Reshaping a nanobody against a bacterial galactosyldiacylglycerol synthase

The target, a bacterial galactosyldiacylglycerol synthase or possibly one domain of it: MLVRLYDAETGALIGTLNEVQFRALQEAFEEESAEDQDYYIHRDALHLIQDDTVVALLTQALGDRDEMDIRWEMVSG

The starting nanobody: QVQLVESGGGLVQPGRSLRLSCAASGYSFAFYRMAWYRQAPGKQRELVASIFRNGGADYADSVKGRFTISRDNGKNTVYLQMNSLKPEDTAVYYCNVLGRRYWGQGTQVTVSS

Structure prediction before any mutation:
Amino acid sequence: MLVRLYDAETGALIGTLNEVQFRALQEAFEEESAEDQDYYIHRDALHLIQDDTVVALLTQALGDRDEMDIRWEMVSG
Amino acid sequence: QVQLVESGGGLVQPGRSLRLSCAASGYSFAFYRMAWYRQAPGKQRELVASIFRNGGADYADSVKGRFTISRDNGKNTVYLQMNSLKPEDTAVYYCNVLGRRYWGQGTQVTVSS
């Protein structure tokens, strides 16, 4: 099972996560809720994600901004 | 509707203590990782501390050993105990639900001789 991440403002693809990487994102920001498929990412919160690949993808996507909203969607085979 | 209200800020001398509170209405903190940020004039908002729903805490290096984040899920409240305050801690302090764009209005902390 794969998860695609998008910049919610621009629609640009940020990257594709495997289940381990997506769990690291969920554990950093959201414990139980699945009502929204969006996360608010502040630059200073990136290090809370326990997966270096996810941190790198989000850091690159954030660029010079201090914050962004991202959207995720499940990709099934 | 979700509302976050910070309180407990003020003007204090260096070396003194303050305790900030963040109360929520419209949802329960019990399910979320919570955070305190601060923003000094002309600077970027920075993460100060965060707390998992089970109470595990994380701190910025600049405040480790001086600040303690805690939560009372029964009162839907998060606290920041700030000891040994320095002029560098002067800022507006905001609480936030990590991963969500839910911010309060902030509470001013001023540490000055």
């Amino acid at each position: 099972m794969l998860v695609r991440l998008y910049d919610a403002e621009t629609g640009a693809l940020i990257g594709t996560l495997n289940e381990v990487q997506f769990r690291a994102l969920q554990e950093a920001f959201e414990e139980e809720s699945a009502e929204d498929q969006d996360y608010y990412i502040h630059r200073d919160a990136l290090h809370l994600i326990q997966d270096d690949t996810v941190v790198a993808l989000l850091t690159q996507a954030l660029g010079d901004r201090d914050e962004m909203d991202i959207r995720w969607e499940m990709v099934s085979g | 509707q979700v509302q976050l209200v910070e309180s407990g800020g003020g003007l204090v001398q260096p070396g003194r203590s303050l305790r900030l509170s963040c109360a929520a209405s419209g949802y329960s903190f019990a399910f979320y990782r919570m955070a305190w940020y601060r923003q000094a004039p002309g600077k970027q908002r920075e993460l100060v501390a965060s707390i998992f729903r089970n109470g595990g805490a994380d701190y910025a290096d600049s405040v480790k050993g001086r600040f303690t984040i805690s939560r009372d899920n029964g009162k839907n409240t998060v606290y920041l105990q700030m000891n040994s305050l320095k002029p560098e801690d002067t800022a507006v302090y905001y609480c936030n639900v990590l991963g969500r764009r839910y911010w309060g209005q902030g509470t001013q902390v001023t540490v000055s001789s």

The site is an acidic surface of helices, strands and loops. The nanobody's CDR1 and CDR2 reach the target's Ala28 and Glu32, while CDR3 covers the target's Phe29 and Leu48 and runs alongside its Tyr40, near Glu67 and Asp69. The framework adds contacts with the target's His42, Asp44 and Asp66.

All structures and outcomes here come from comparing computed models, and none is measured. Numbering is sequential along each chain, with no antibody scheme. Every swap is in the nanobody, and each mutant is compared with the parent, the best design so far.

We begin with Arg33 to Asn in CDR1 and Arg53 to Lys in CDR2. Arg33 hydrogen-bonds to the backbone of the target's Ala28 and leans on its Leu48, while Arg53 forms a salt bridge with its Glu32. Together the swaps make predicted binding stronger, and both carry forward. Asn33 bonds to the target backbone at Glu27 and Ala28, Lys53 pairs with the target's Glu30, and the nanobody's Ser28 and Tyr32 take up Glu32. A short amide may suit this exposed backbone, though the swaps share the credit.

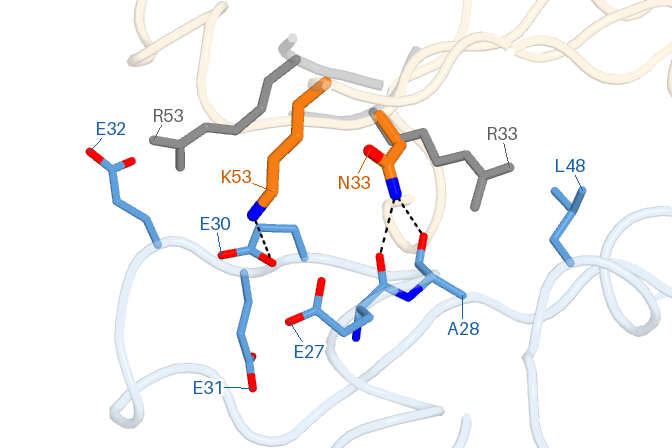
Arg33 to Asn and Arg53 to Lys near the target's Glu27, Ala28, Glu30 and Glu32, with old side chains gray, new ones orange and target residues blue. Dashes in these pictures mark polar contacts in a single prediction; a bond that most other predictions lack is treated as absent in the text.

Next come Asp58 to Met in CDR2 and Arg101 to Gly in CDR3. Asp58 hydrogen-bonds to the target's His47 and touches Leu48. Arg101 lies against the target's Tyr40 and forms salt bridges with Glu67 and Asp69. For predicted binding, the pair is very detrimental. The mutant has no reliable placement on the target, plausibly because glycine leaves that acidic patch without a partner.

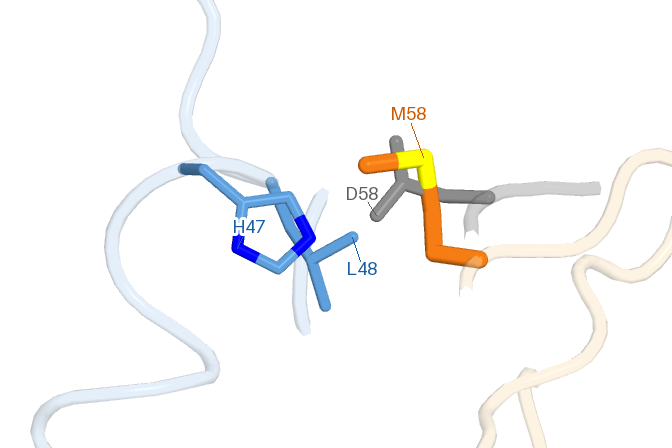
Asp58 to Met beside the target's His47 and Leu48.

Tyr32 to Asn and Leu98 to Gly shrink two side chains. Tyr32 lies along the target's Glu30 to Glu32, and Leu98 sits against its Phe29 and Leu48. The mutant shows greatly reduced binding in the prediction, with no dependable docking. Losing the leucine probably uncovers a hydrophobic patch, though the missing ring could matter too.

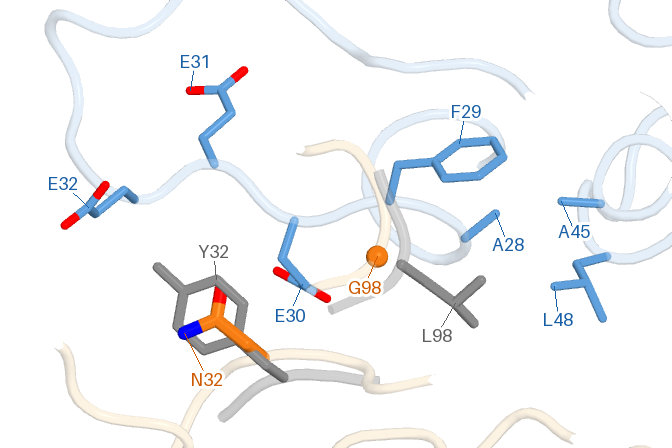
Tyr32 to Asn and Leu98 to Gly, with the target's Phe29, Glu30 to Glu32 and Leu48.

Another mutant combines Tyr32 to Trp, Asn33 to Thr and Arg101 to Lys, changing the residues that hold the target's Glu27 to Glu32 stretch and its Glu67 and Asp69. These swaps make modelled binding much weaker. Trp32 and Thr33 only graze the target, and Lys101 keeps Tyr40 and Asp69 but loses Glu67. Lysine has the charge, but its small tip may span less than arginine's broad guanidinium group.

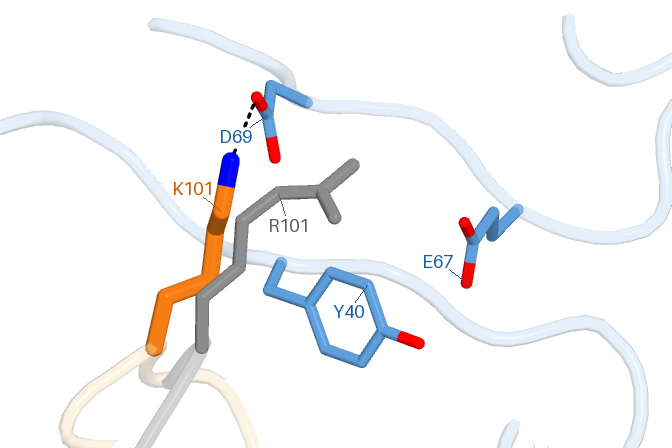
Arg101 to Lys by the target's Tyr40, Glu67 and Asp69.

Now take Phe52 to Met, Lys53 to Tyr and Arg101 to Leu. Phe52 rests on the target's Leu48, while Lys53 pairs with its Glu30 and Arg101 with Glu67 and Asp69. As far as predicted binding goes, the set is strongly detrimental, and the model cannot settle on a complex. Removing two positive charges opposite an acidic surface may be responsible, but no single swap can be blamed.

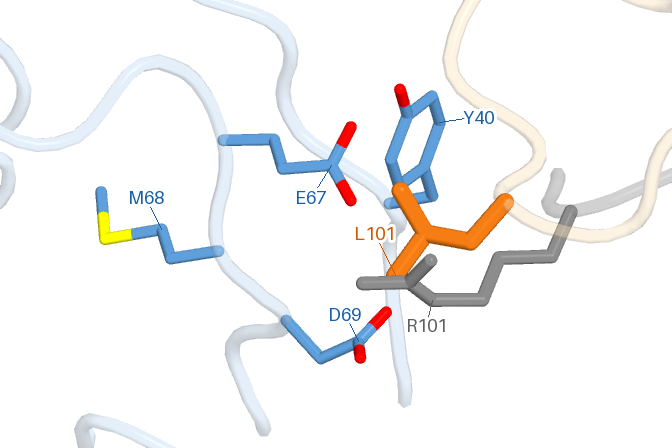
Arg101 to Leu laid onto the parent's pose, near the target's Tyr40, Glu67 and Asp69.

Lys53 to Tyr returns, this time with Asp58 to Tyr. In the parent, these positions meet the target's Glu30 and its His47 and Leu48, respectively. The mutant shows improved predicted binding and becomes the parent. Tyr53 hydrogen-bonds to the target's Glu27 and lies over Glu30 and Glu31, while Tyr58 keeps the aspartate's partners. CDR1 loses its bonds to Glu32, but the nanobody's Phe31 and Asn33 gain backbone-to-backbone bonds with the target's Glu31 and Phe29. The gain may come from this closer seating, and perhaps from shedding a negative charge.

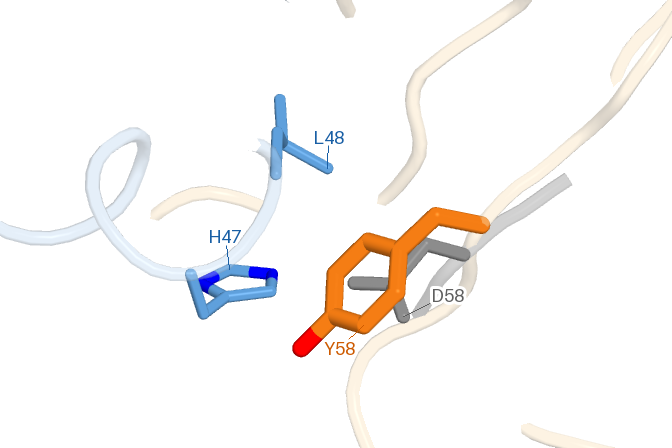
Asp58 to Tyr beside the target's His47 and Leu48.

Tyr53 to Lys gives up the ring lying over the target's Glu30 and Glu31, and comes with Ala57 to Thr at a position with no lasting contact. The pair makes predicted binding weaker. Lys53 regains the Glu30 salt bridge and Thr57 stays clear of the target, but CDR1's new backbone bonds disappear. This suggests that tyrosine helps seat the neighboring loop, which counts for more here than an ion pair.

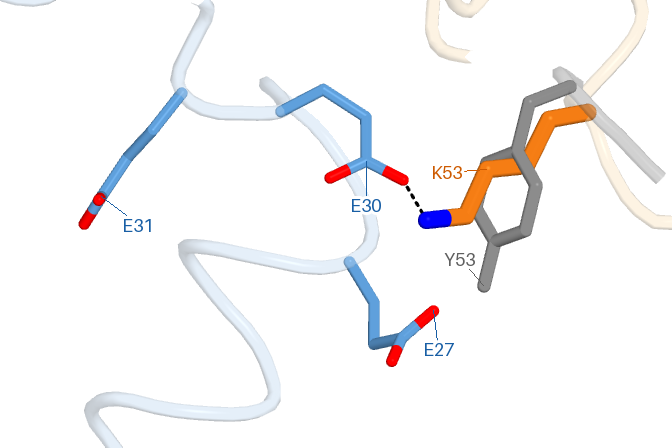
Tyr53 to Lys among the target's Glu27, Glu30 and Glu31.

The next swaps are Ser28 to Asp and Phe29 to Ile in CDR1, with Phe52 to Leu in CDR2. Of these nanobody residues, only Phe52 steadily touches the target, at Ala28 and Leu48. For computed binding, the combination is very detrimental. None of the new side chains holds a contact, and CDR1 loses backbone bonds. Leucine may not fill the ring's space, and the other swaps may disturb the loop's shape.

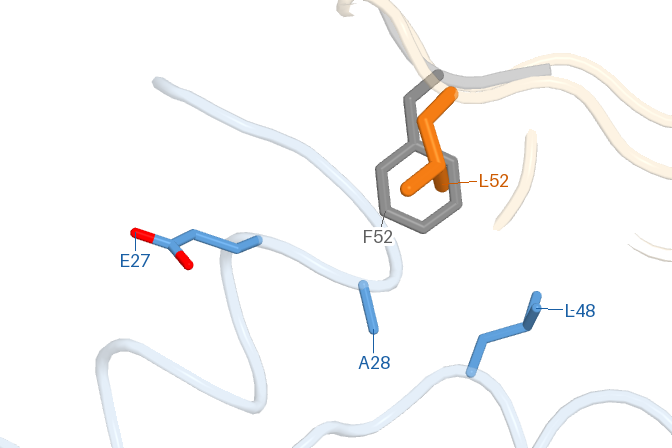
Phe52 to Leu near the target's Glu27, Ala28 and Leu48.

Asn33 to Tyr is paired with Tyr58 to Ile. Asn33 bonds to the target backbone from Glu27 to Phe29, and Tyr58 meets the target's His47 and Leu48. The mutant shows sharply reduced predicted binding and finds no trustworthy position. A bulky ring probably cannot nestle against the backbone as asparagine does, although Ile58 may contribute.

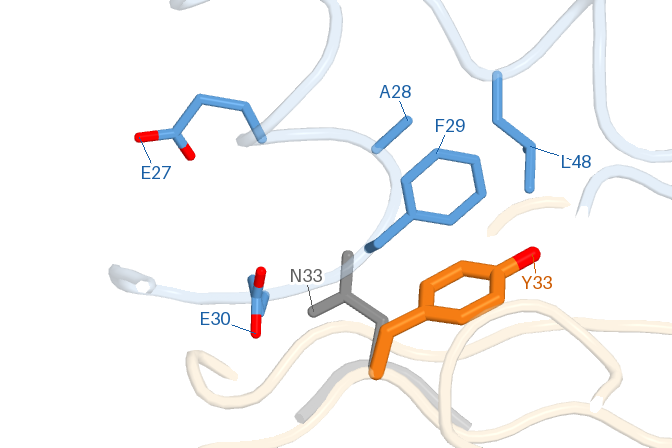
Asn33 to Tyr laid onto the parent's pose, by the target's Glu27, Ala28 and Phe29.

Then come Tyr32 to His, Arg100 to Leu and Arg101 to Lys. Tyr32 touches the target's Glu30. Arg100 forms salt bridges with its Glu30 and Asp36 and bonds to the Asp38 backbone, while Arg101 holds Glu67 and Asp69. The swaps make predicted binding far weaker. His32 hydrogen-bonds to the target's Glu30, Leu100 shifts onto Glu30 to Glu32, and Lys101 again misses Glu67. CDR1 also loses backbone bonds, so the new contacts seem a poor trade for the polar ones given up.

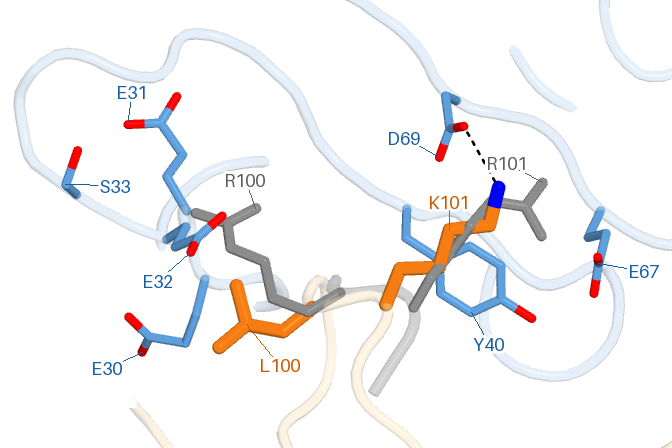
Arg100 to Leu and Arg101 to Lys, with the target's Glu30 to Glu32, Tyr40, Glu67 and Asp69.

Phe31 to Trp, Arg100 to Asp and Arg101 to Pro alter a backbone partner of the target's Glu31 and both arginines facing its acidic residues. In the model, this is highly detrimental to binding, and no convincing complex forms. Aspartate would likely be repelled by the target's Asp36, and proline may distort CDR3 as well as removing a charge.

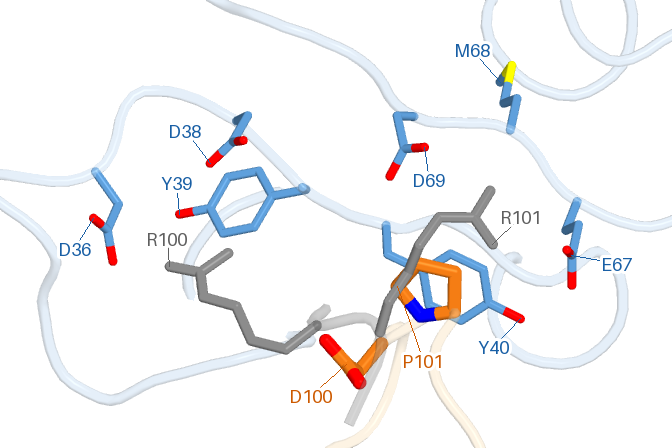
Arg100 to Asp and Arg101 to Pro laid onto the parent's pose, near the target's Asp36, Tyr40, Glu67 and Asp69.

Phe52 to Val and Tyr58 to Gln replace two rings that lean on the target's Leu48, with Phe52 also touching Ala28 and Tyr58 bonding to His47. The mutant shows reduced predicted binding. Val52 falls out of contact, while Gln58 keeps Leu48 but loses His47. Thinner coverage of the hydrophobic surface is a likely cause.

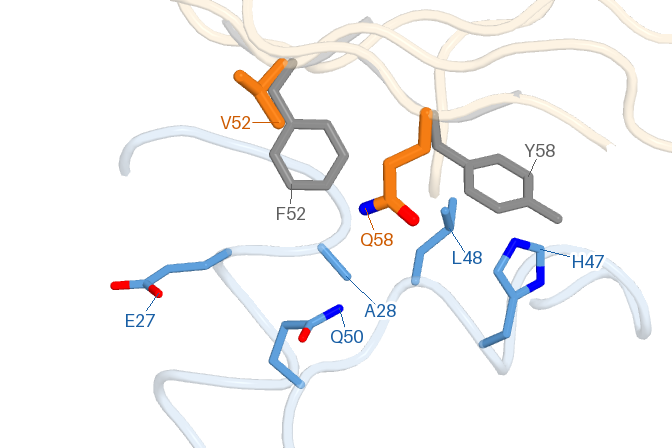
Phe52 to Val and Tyr58 to Gln around the target's Ala28, His47 and Leu48.

In CDR3, Asn96 to Gly changes a residue with no regular target partner, and Leu98 to Phe enlarges the one against the target's Phe29 and Leu48. Together they make computed binding much weaker. Phe98 keeps those partners and adds Ala45, and the framework gains contacts, but CDR1 loses its hold at the target's Glu27, Glu30 and Glu31. The larger ring may tilt the nanobody, or glycine may loosen the loop.

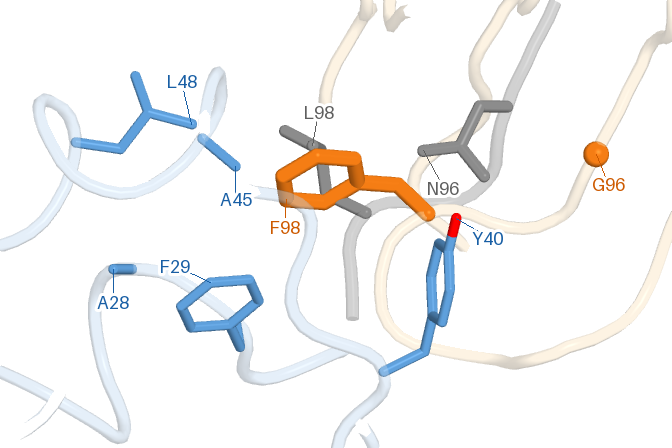
Asn96 to Gly and Leu98 to Phe, with the target's Phe29, Ala45 and Leu48.

Phe31 to Leu, Tyr58 to Arg and Arg100 to His touch all three CDRs. Phe31 bonds through its backbone to the target's Glu31, Tyr58 meets His47 and Leu48, and Arg100 reaches Glu30, Asp36 and Asp38. For predicted binding, the trio is beneficial, and all three carry forward. Leu31 keeps the backbone bond and adds the target's Ala34. Arg58 retains only Leu48, so the His47 bond appears dispensable. His100 hydrogen-bonds to the target's Asp36, and the nanobody's Tyr32 now reaches Ala34 and Asp36 too. Smaller side chains at 31 and 100 may let this part of the target draw closer, though no swap is tested alone.

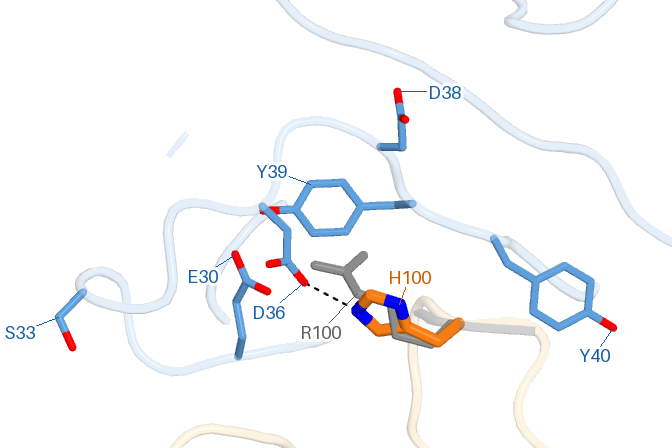
Arg100 to His near the target's Glu30, Asp36 and Asp38.

Leu31 to Arg and Leu98 to Tyr replace the leucines against the target's Ala34 and its Phe29 and Leu48, respectively. The mutant shows much poorer predicted binding, with no credible docking. Both swaps bring larger, more polar groups to nonpolar contacts, so either could be the cause.

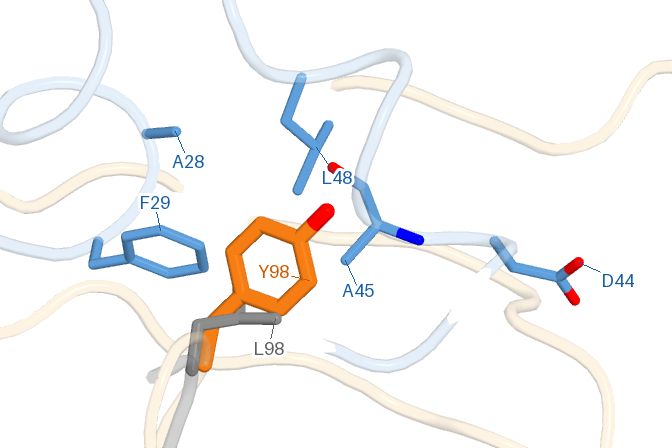
Leu98 to Tyr laid onto the parent's pose, by the target's Phe29, Ala45 and Leu48.

Leu31 to Phe restores the earlier residue beside the target's Glu31 and Ala34, while Phe52 to Tyr adds a hydroxyl to a ring touching its Glu27, Ala28 and Leu48. The pair makes modelled binding far weaker. Phe31 keeps the backbone bond but loses Ala34, and Tyr52 trades its packing for a hydrogen bond to the Leu48 backbone. Since earlier parents carry Phe31, the hydroxyl is the likelier culprit, perhaps pulling the ring from its seat.

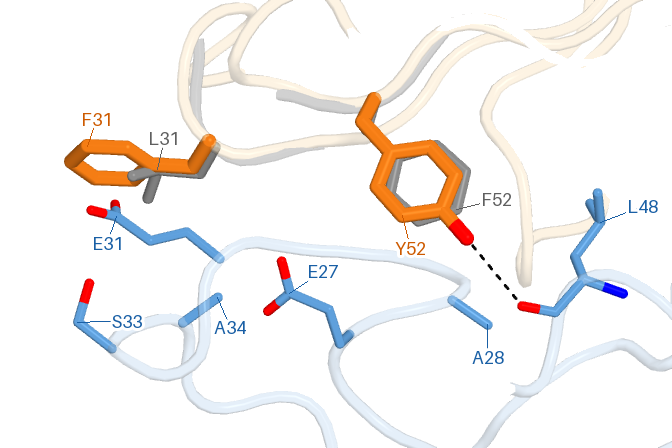
Leu31 to Phe and Phe52 to Tyr, with the target's Ala28, Glu31, Ala34 and Leu48.

Ser50 to Arg and Tyr53 to Gln both fall in CDR2. Ser50 sits against the target's Leu48, and Tyr53 spans its Glu27, Glu30 and Glu31. As far as binding goes, the prediction is strongly detrimental, and the nanobody's placement becomes uncertain. Arginine may be too large for the serine's spot, and glutamine lacks tyrosine's flat face.

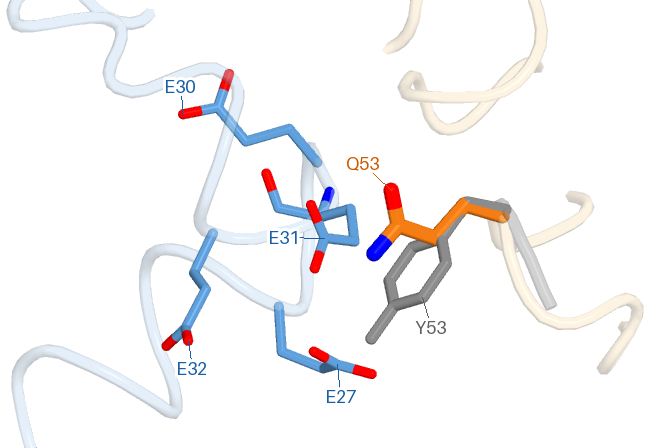
Tyr53 to Gln laid onto the parent's pose, among the target's Glu27, Glu30 and Glu31.

Leu98 to Tyr also appears with Arg101 to Val, changing the partners of the target's Phe29 and Leu48 and of its Tyr40, Glu67 and Asp69. The mutant shows greatly reduced predicted binding, and no well-defined complex emerges. Tyrosine probably crowds the hydrophobic patch, while valine cannot form salt bridges.

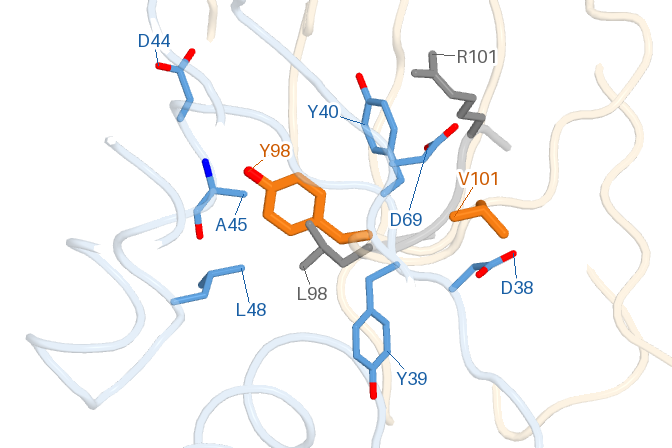
Leu98 to Tyr and Arg101 to Val, with the target's Tyr40, Ala45, Leu48 and Asp69.

The best design overall is the parent carrying Leu31, Asn33, Tyr53, Arg58 and His100: QVQLVESGGGLVQPGRSLRLSCAASGYSFALYNMAWYRQAPGKQRELVASIFYNGGARYADSVKGRFTISRDNGKNTVYLQMNSLKPEDTAVYYCNVLGHRYWGQGTQVTVSS

Its predicted binding is far better than the starting nanobody's, and its interface is modelled with confidence.

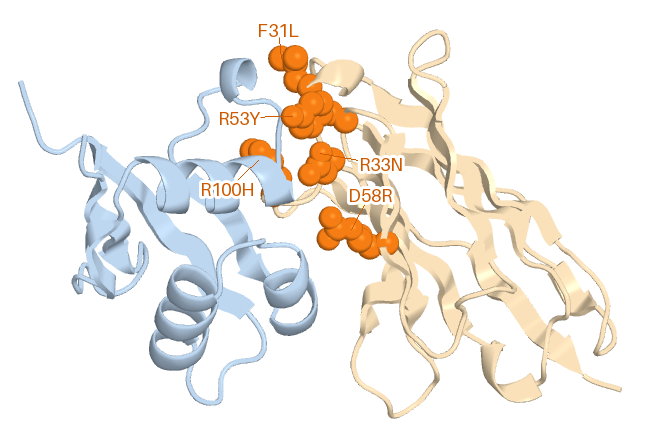
The whole final complex, with the target pale blue, the nanobody pale orange and side chains that differ from the start as orange spheres.

So what does this target want? The predictions favor hydrophobic cover of closely matched size over its Ala28, Phe29 and Leu48, supplied by the nanobody's Phe52 and Leu98, with small Ser50 alongside. They favor Arg101 against the target's Tyr40, Glu67 and Asp69, next to the nanobody's Gly99, which pairs with the Tyr40 backbone. Every mutant that changes 52, 98 or 101 fares worse, though always alongside other swaps.

Along the target's Glu27 to Asp36 stretch, fit and hydrogen bonding seem to matter more than added positive charge. The favored nanobody residues are Asn33 against the backbone, Tyr53 over the glutamates, Leu31 at Ala34, and Tyr32 and His100 at Asp36. Position 58 is more permissive, with tyrosine or arginine resting on the target's Leu48. The predictions argue against shrinking or enlarging the hydrophobic anchors, replacing Arg101 even with lysine, putting an acid at 100, and any swap that loosens CDR1's backbone bonds.